Q: The target is a bacterial HTH hxlR-type domain-containing protein: MVIQPPKTYSCAFTFTLDKISGKWKSLVLWYLSNGTLRYSELRKHLAPITQKMLTQTLRELEADALIVRTVYPVVPPKVEYSLTPSAQKLVPIFHMLQEWGIEVGGELGVITACGLKK

The starting binder is a nanobody, numbered sequentially along its chain: QVQLVESGGGSVQAGGSLRLSCAASGQLSDFSYVGWFRQAPGKEREGVAALDTGDGNTYYADSVKGRFTVSLDNAKNTVYLQMNSLKPEDTALYYCAAWYADYDDDQPIEDLDYWGQGTQVTVSA

This is the structural model for those sequences.
Amino acid sequence: MVIQPPKTYSCAFTFTLDKISGKWKSLVLWYLSNGTLRYSELRKHLAPITQKMLTQTLRELEADALIVRTVYPVVPPKVEYSLTPSAQKLVPIFHMLQEWGIEVGGELGVITACGLKK
Amino acid sequence: QVQLVESGGGSVQAGGSLRLSCAASGQLSDFSYVGWFRQAPGKEREGVAALDTGDGNTYYADSVKGRFTVSLDNAKNTVYLQMNSLKPEDTALYYCAAWYADYDDDQPIEDLDYWGQGTQVTVSA
């Protein structure tokens, strides 16, 4: 077993970005904000993500304690995903990010479908 | 494309043991799971054992718990099924499989990513 020292961060914002940065991680957390989802449901939301990329993303989020991976011990194992209590605190922040995107992206004319307010 | 080839099947008396092997052309540790399934004549294919390649956890059907052991040898790129205390009801065609996606109930198991051709296990009373 290799024991590694814990990573430290000079700034709390840097810590946050390390945990949720990238297109796929934040999108997974966004879709799970509405409740427990199965793998196939996440894959549909995140098309065109590959199975390998989605699986990697989910395992990283689990390792960072942002999602709960509930495994039912049958064969093949059945799995569901939900936000941890810690990750649930990000949900209002994600809504604020969406609001910024609606305002700024809408003014730039680059929002084609989702998120436009009337 | 990954090829999976099973071996080690055969005929054995009840109470006996067999060890199945499944060799892969691609790296098995790159999949999320590797495992064994079986299909008896006139029955649907059912799960027997699975191994999570990331954390090493193993999962077994209730009918084989305590008798069968799944293992992965990364150096040989081979998954094994050790079958002990065999019973006539274990008679089936045994398949090796490897897959990425976490499974859910809405999909048939036959849709897992890669399958071997199968090896026959026959257990005499």
């Amino acid at each position: 077993m290799v024991i590694q020292p814990p990573k430290t961060y000079s700034c709390a914002f840097t810590f946050t970005l390390d945990k949720i940065s990238g297109k796929w991680k934040s999108l997974v957390l966004w879709y799970l904000s509405n409740g427990t989802l199965r793998y196939s449901e996440l894959r549909k939301h995140l098309a065109p993500i590959t199975q390998k990329m989605l699986t990697q993303t989910l395992r990283e989020l689990e390792a960072d304690a942002l999602i709960v991976r509930t495994v039912y011990p049958v064969v093949p194992p059945k799995v569901e995903y939900s936000l941890t209590p810690s990750a649930q605190k990000l949900v209002p922040i994600f809504h604020m990010l969406q609001e910024w995107g609606i305002e700024v992206g809408g003014e730039l004319g680059v929002i084609t479908a989702c998120g436009l307010k009337k | 494309q990954v090829q999976l080839v099973e071996s080690g099947g055969g005929s054995v008396q009840a109470g006996g043991s067999l060890r199945l092997s499944c060799a892969a052309s691609g790296q098995l540790s790159d999949f999320s799971y590797v495992g064994w399934f079986r299909q008896a004549p006139g029955k649907e294919r059912e799960g027997v054992a699975a191994l999570d390649t990331g954390d090493g956890n193993t999962y077994y059907a209730d009918s084989v718990k305590g008798r069968f052991t799944v293992s992965l040898d990364n150096a040989k790129n081979t998954v094994y099924l050790q079958m002990n205390s065999l019973k006539p009801e274990d008679t089936a065609l045994y398949y090796c499989a490897a897959w990425y996606a976490d499974y859910d109930d809405d999909q048939p198991i036959e849709d897992l990513d890669y399958w071997g051709q199968g090896t026959q296990v026959t257990v005499s009373a």

A: Every structure and effect here comes from a computer model's assessment of the interface, not from measurement.

Q: What does Y33F + D102S do to the nanobody?

A: It is predicted to be strongly beneficial and becomes the template. In CDR1, F33 gives up a hydrogen bond to target R69 but lies against P77 and V79, a nonpolar patch that suits phenylalanine. In CDR3, S102 trades the aspartate's bonds to target R69 and Y81 for a hydrogen bond to Q51. Binder Y100 also settles against target Y39, so the loop may sit better, though neither edit can be credited alone.

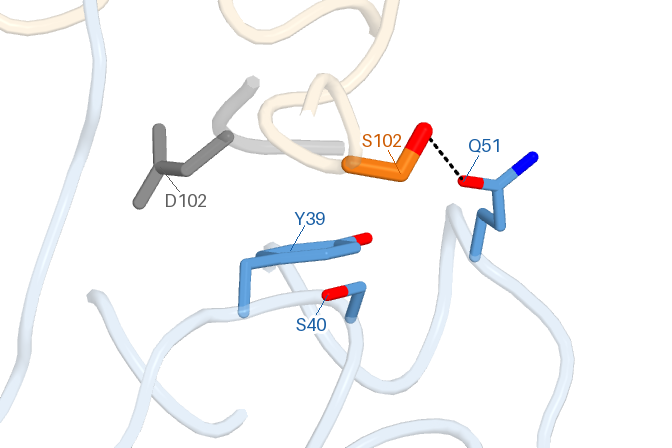
D102S near target Y39, S40 and Q51, with the old binder laid onto the new pose, the old side chain gray, the new one orange and target residues blue. Only one of the repeated predictions is pictured each time, with dashes for its possible hydrogen bonds; the text goes by what most predictions agree on, which may be fewer bonds.

Q: What about W99T + Y100N in CDR3?

A: This mutant is a far poorer predicted binder. In the template, W99 rests on target P76, while Y100 spans Y39, Q51, K52 and T55. Small polar side chains probably cannot cover those surfaces, but the model finds no reliable placement for the mutant.

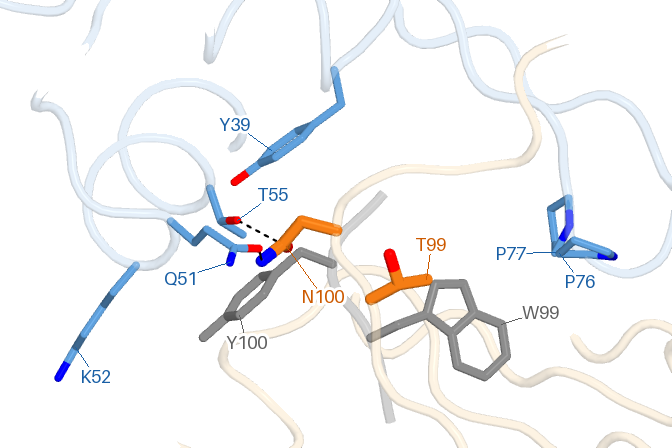
W99T + Y100N with target Y39, Q51, K52, T55 and P76.

Q: And A101G + D105E, in the same loop?

A: The pair is predicted to be neutral, so the template stays. Glycine loses most of the alanine's contact with target Y39 and V79, and the acid at 105 switches its salt bridge from K78 to R38. Binder S102 shifts onto target K78 and V79, which may compensate.

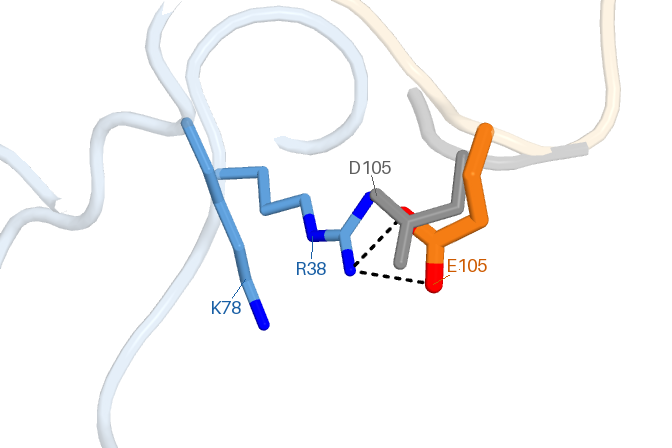
D105E with target R38 and K78.

Q: How does Y100L + D104E fare?

A: It is predicted to destabilize the complex greatly. Leucine only grazes target Q51, leaving the tyrosine's broad patch uncovered. D104 has a salt bridge to target R38 and a hydrogen bond to S40, whereas the longer glutamate merely leans on S40. Keeping the charge does not preserve those bonds here.

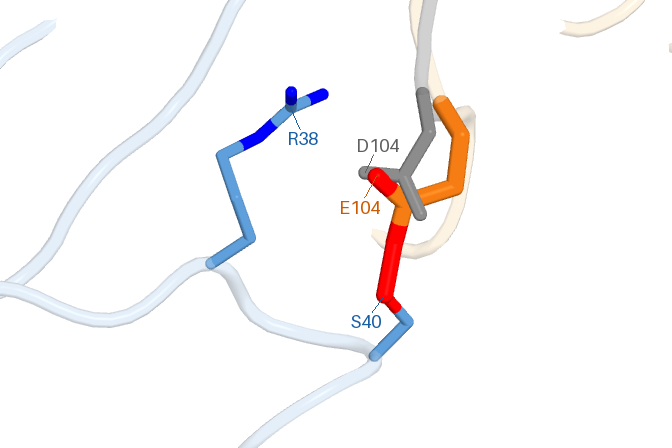
D104E with target R38 and S40.

Q: What happens with Y100T + D113N?

A: The mutant is predicted to bind more weakly. Of the tyrosine's target partners, threonine reaches only Q51. At the end of CDR3, N113 loses the aspartate's hydrogen bond to that same glutamine, and binder D104 loses its salt bridge to target R38.

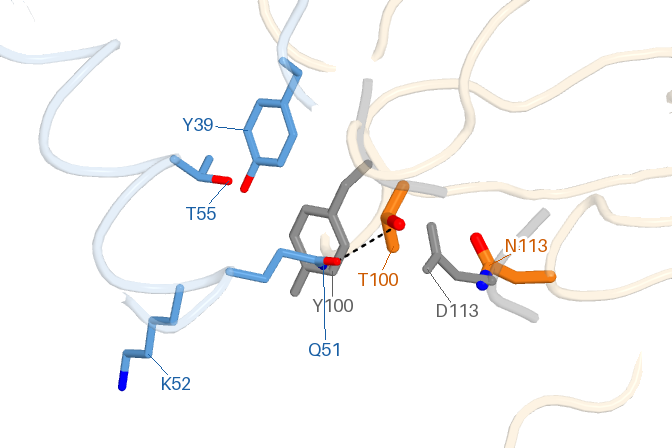
Y100T + D113N with target Y39, Q51, K52 and T55.

Q: What is the effect of Y59L + Y100N?

A: It is predicted to be strongly deleterious. Binder Y59, in CDR2, lies across target V71, P73 and P77, and leucine keeps the prolines but misses V71. N100 hardly reaches target Q51. Both edits swap a ring for something smaller, so either could be responsible.

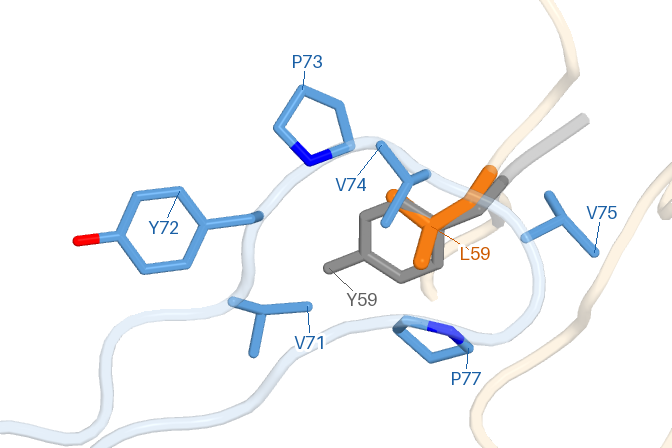
Y59L with target V71, P73 and P77.

Q: And Y59F + Y100D?

A: The prediction is for much weaker binding. F59 keeps all the tyrosine's contacts, while D100 hydrogen-bonds to target Q51 but leaves Y39, K52 and T55. That points to position 100, where a polar bond seems a poor substitute for broad packing.

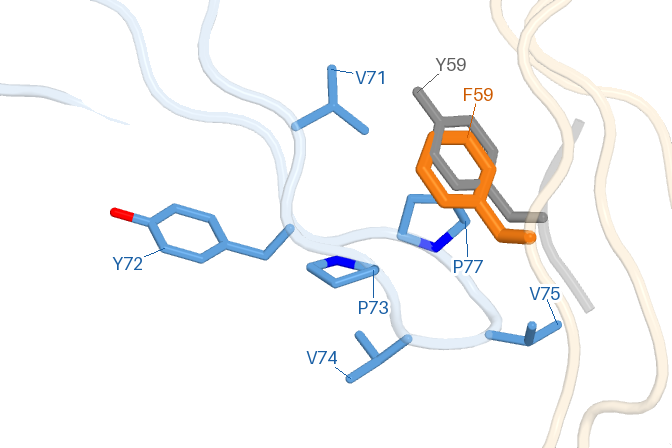
Y59F with target V71, P73 and P77.

Q: What does W99M + A101F give?

A: It gives a far poorer predicted binder. Methionine scarcely meets target P76, where tryptophan offers a flat face to the proline ring. F101 touches target Y39 and Q51 instead of Y39 and V79, and binder Y100 loses Y39, suggesting that the added bulk displaces its neighbor.

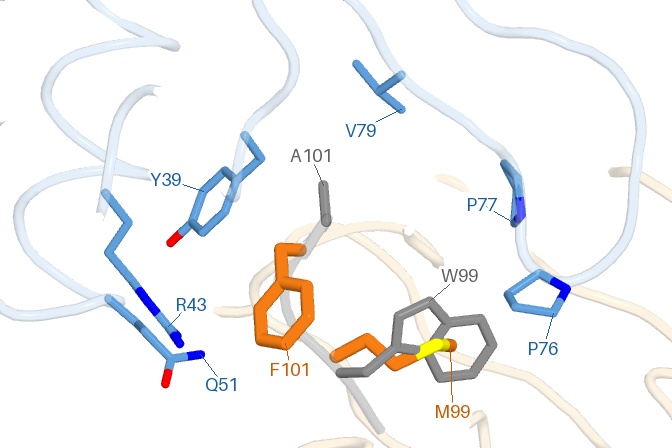
W99M + A101F with target Y39, Q51, P76 and V79.

Q: How about F33L + D104E?

A: These edits are predicted to destabilize the complex severely. They remove the ring against target P77 and V79 and lengthen the acid that bonds to R38 and S40. The mutant's position on the target is too uncertain to show which matters more.

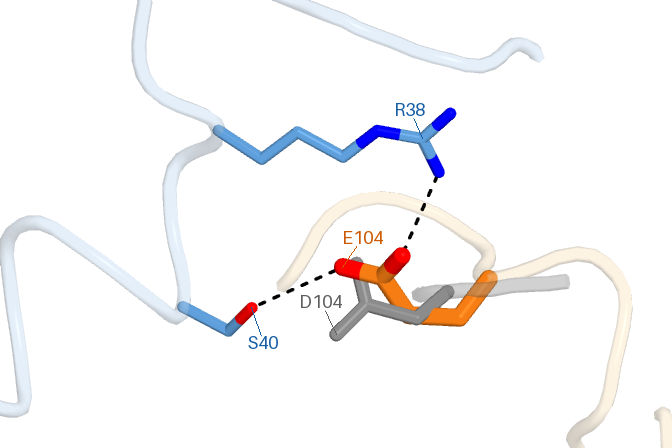
D104E with target R38 and S40.

Q: What comes of Y59H + A101V?

A: The mutant is predicted to bind far more weakly. The smaller, more polar histidine retains target P77 but loses V71 and P73. Valine keeps the alanine's contacts with Y39 and V79, so lost packing at binder position 59 is the more visible cause, though valine's branching could also strain CDR3.

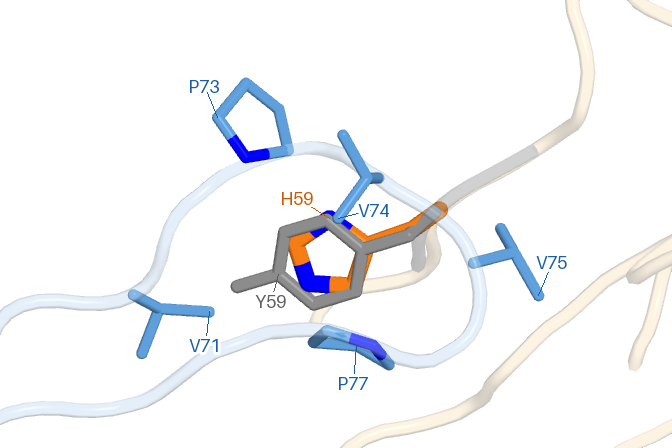
Y59H with target V71, P73 and P77.

Q: And Y100K + S102D?

A: This combination is predicted to be deleterious. D102 recovers its starting bonds to target R69 and Y81, and binder Y103 again pairs its backbone with target V79. Lysine, however, only brushes target T55, and the restored bonds apparently do not make up for the missing ring.

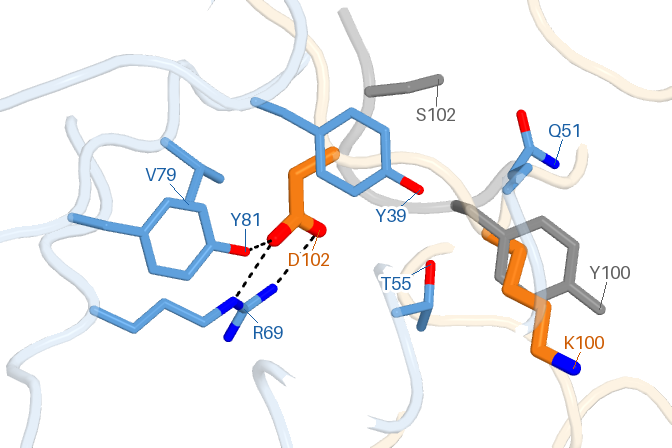
Y100K + S102D with target Y39, Q51, T55, R69 and Y81, the old binder laid onto the new pose.

Q: What does T53W + D113S do?

A: It makes a poorer predicted binder. T53, in CDR2, hydrogen-bonds to target R59, and D113 to target Q51. Tryptophan and serine each keep only a faint contact, suggesting that these sites need a well-placed hydrogen-bond acceptor.

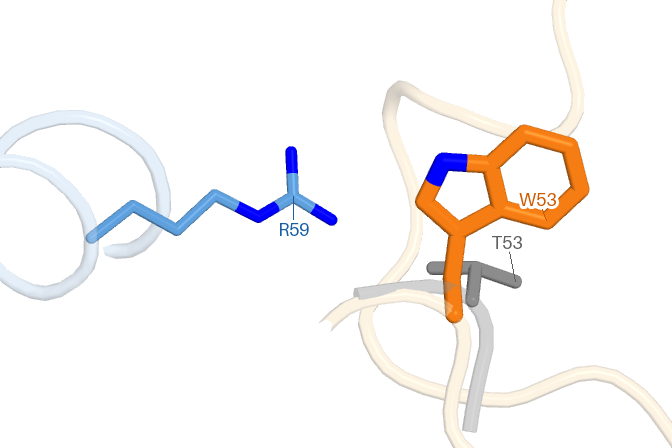
T53W with target R59.

Q: How does F33V + Y59F turn out?

A: It is predicted to be highly deleterious, with no dependable docked structure. Since F59 keeps its target contacts in the Y59F + Y100D mutant, suspicion falls on valine, which may be too short to cover target P77 and V79.

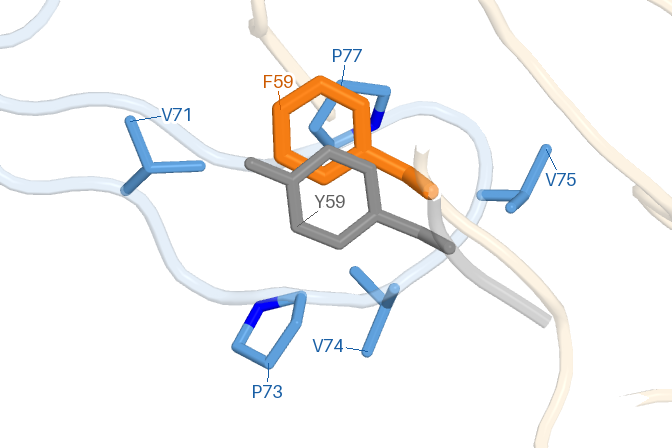
Y59F with target V71, P73 and P77.

Q: What about D55N + D105E?

A: The pair is predicted to stabilize the complex and becomes the template. E105 keeps the salt bridge to target K78 and now also lies along that lysine, while binder D30 gains contact with target K52. N55, in CDR2, stays as marginal to target R69 as the aspartate. Since D105E is neutral alongside A101G, the gain cannot be assigned to it alone.

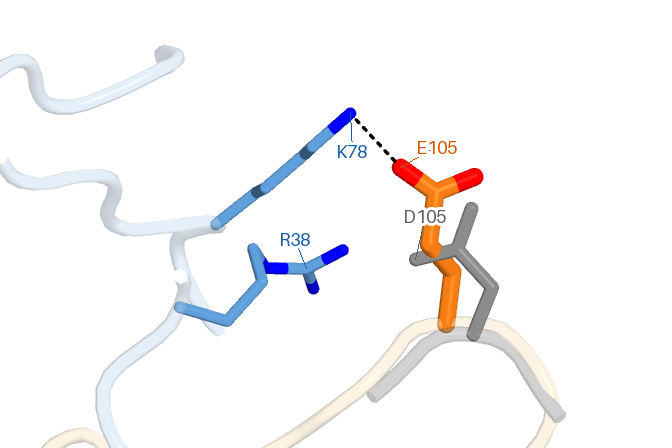
D105E with target R38 and K78.

Q: And F31L + A101D?

A: This mutant is predicted to bind more tightly and takes over as the template. In CDR1, position 31 bonds to target R59 through its backbone, which leucine preserves. D101 keeps the alanine's packing and adds a salt bridge to target R69 and a hydrogen bond to Y81. These are the bonds that D102 makes in the starting design, now supplied from next door, and they plausibly explain the gain.

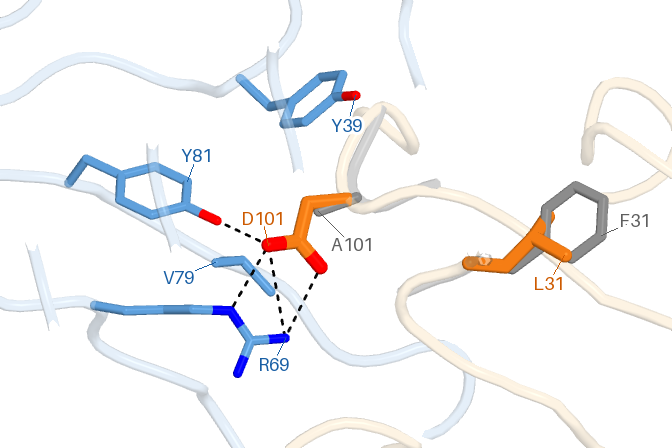
F31L + A101D with target Y39, R69, V79 and Y81.

Q: What is the outcome of D101F + D113T?

A: It is predicted to destabilize the complex greatly. Phenylalanine touches target Y39 and Y81 but cannot replace the carboxylate's bonds to R69 and Y81. T113 also loses its hold on target Q51, so polar links go at both positions.

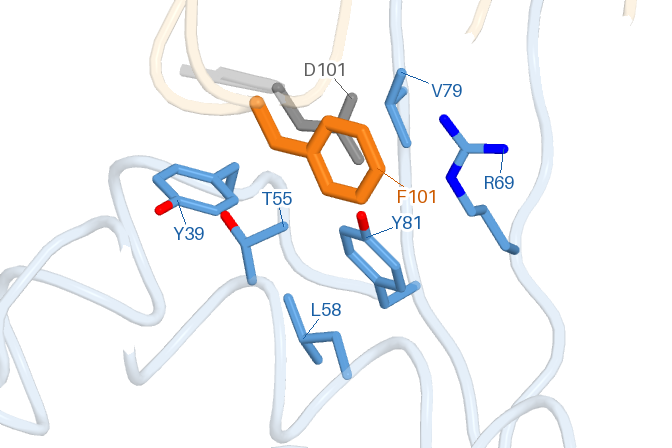
D101F with target Y39, R69, V79 and Y81.

Q: And L31D + E105D?

A: The mutant is a poorer predicted binder. D105 keeps the glutamate's salt bridges to target R38 and K78. D31, however, meets target T55 instead of bonding to R59. Binder S29 and T53 also lose R59, and D30 loses its salt bridge to target K52, so a disturbed CDR1 is the likelier cause.

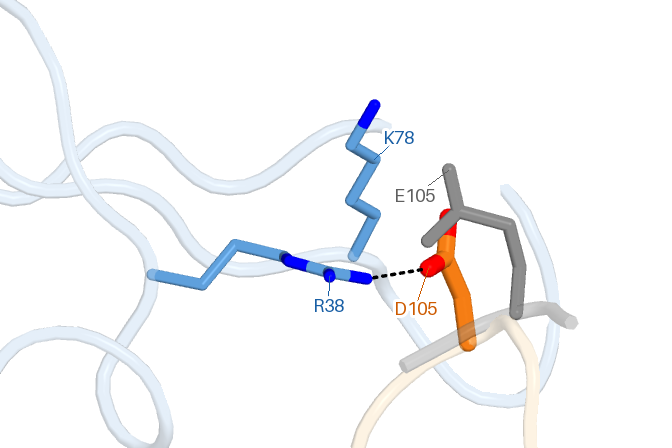
E105D with target R38 and K78.

Q: Which design is best overall?

A: The template carrying F31L + Y33F + D55N + A101D + D102S + D105E is a far better predicted binder than the start, with a confidently modelled interface. Its sequence is: QVQLVESGGGSVQAGGSLRLSCAASGQLSDLSFVGWFRQAPGKEREGVAALDTGNGNTYYADSVKGRFTVSLDNAKNTVYLQMNSLKPEDTALYYCAAWYDSYDEDQPIEDLDYWGQGTQVTVSA

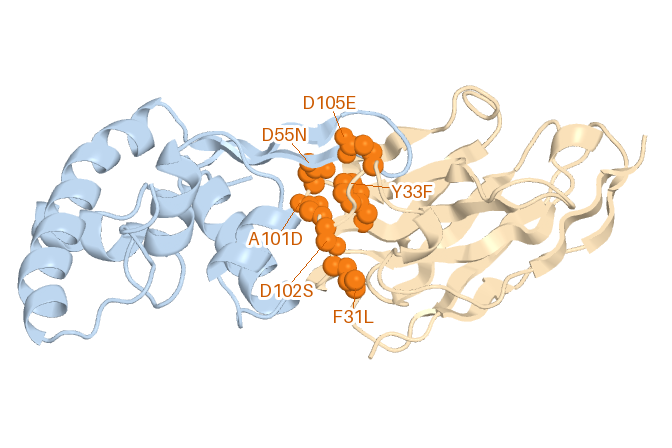
The final complex, with the target pale blue, the binder pale orange and side chains that differ from the start as orange spheres.

Q: What does this target want from a binder?

A: The predictions favor aromatic side chains on its valine- and proline-rich stretch from V71 to V79, supplied by binder F33, F37, Y59 and W99. They also favor binder Y100 across target Y39, Q51, K52 and T55, since every mutant replacing it fares worse.

Around that packing, they favor acids facing the target's basic residues: D101 and D52 at R69, D104 at R38, E105 at R38 and K78, and D30 at K52. Binder S102 and D113 supply hydrogen bonds to target Q51, while T53 and the CDR1 backbone hold target R59.

Because the edits come in pairs, individual effects remain inferences. The predictions argue against shrinking the rings at binder positions 33, 59, 99 and 100, putting bulky side chains at 53 or 101, lengthening D104, replacing D113 or placing an acid at 31.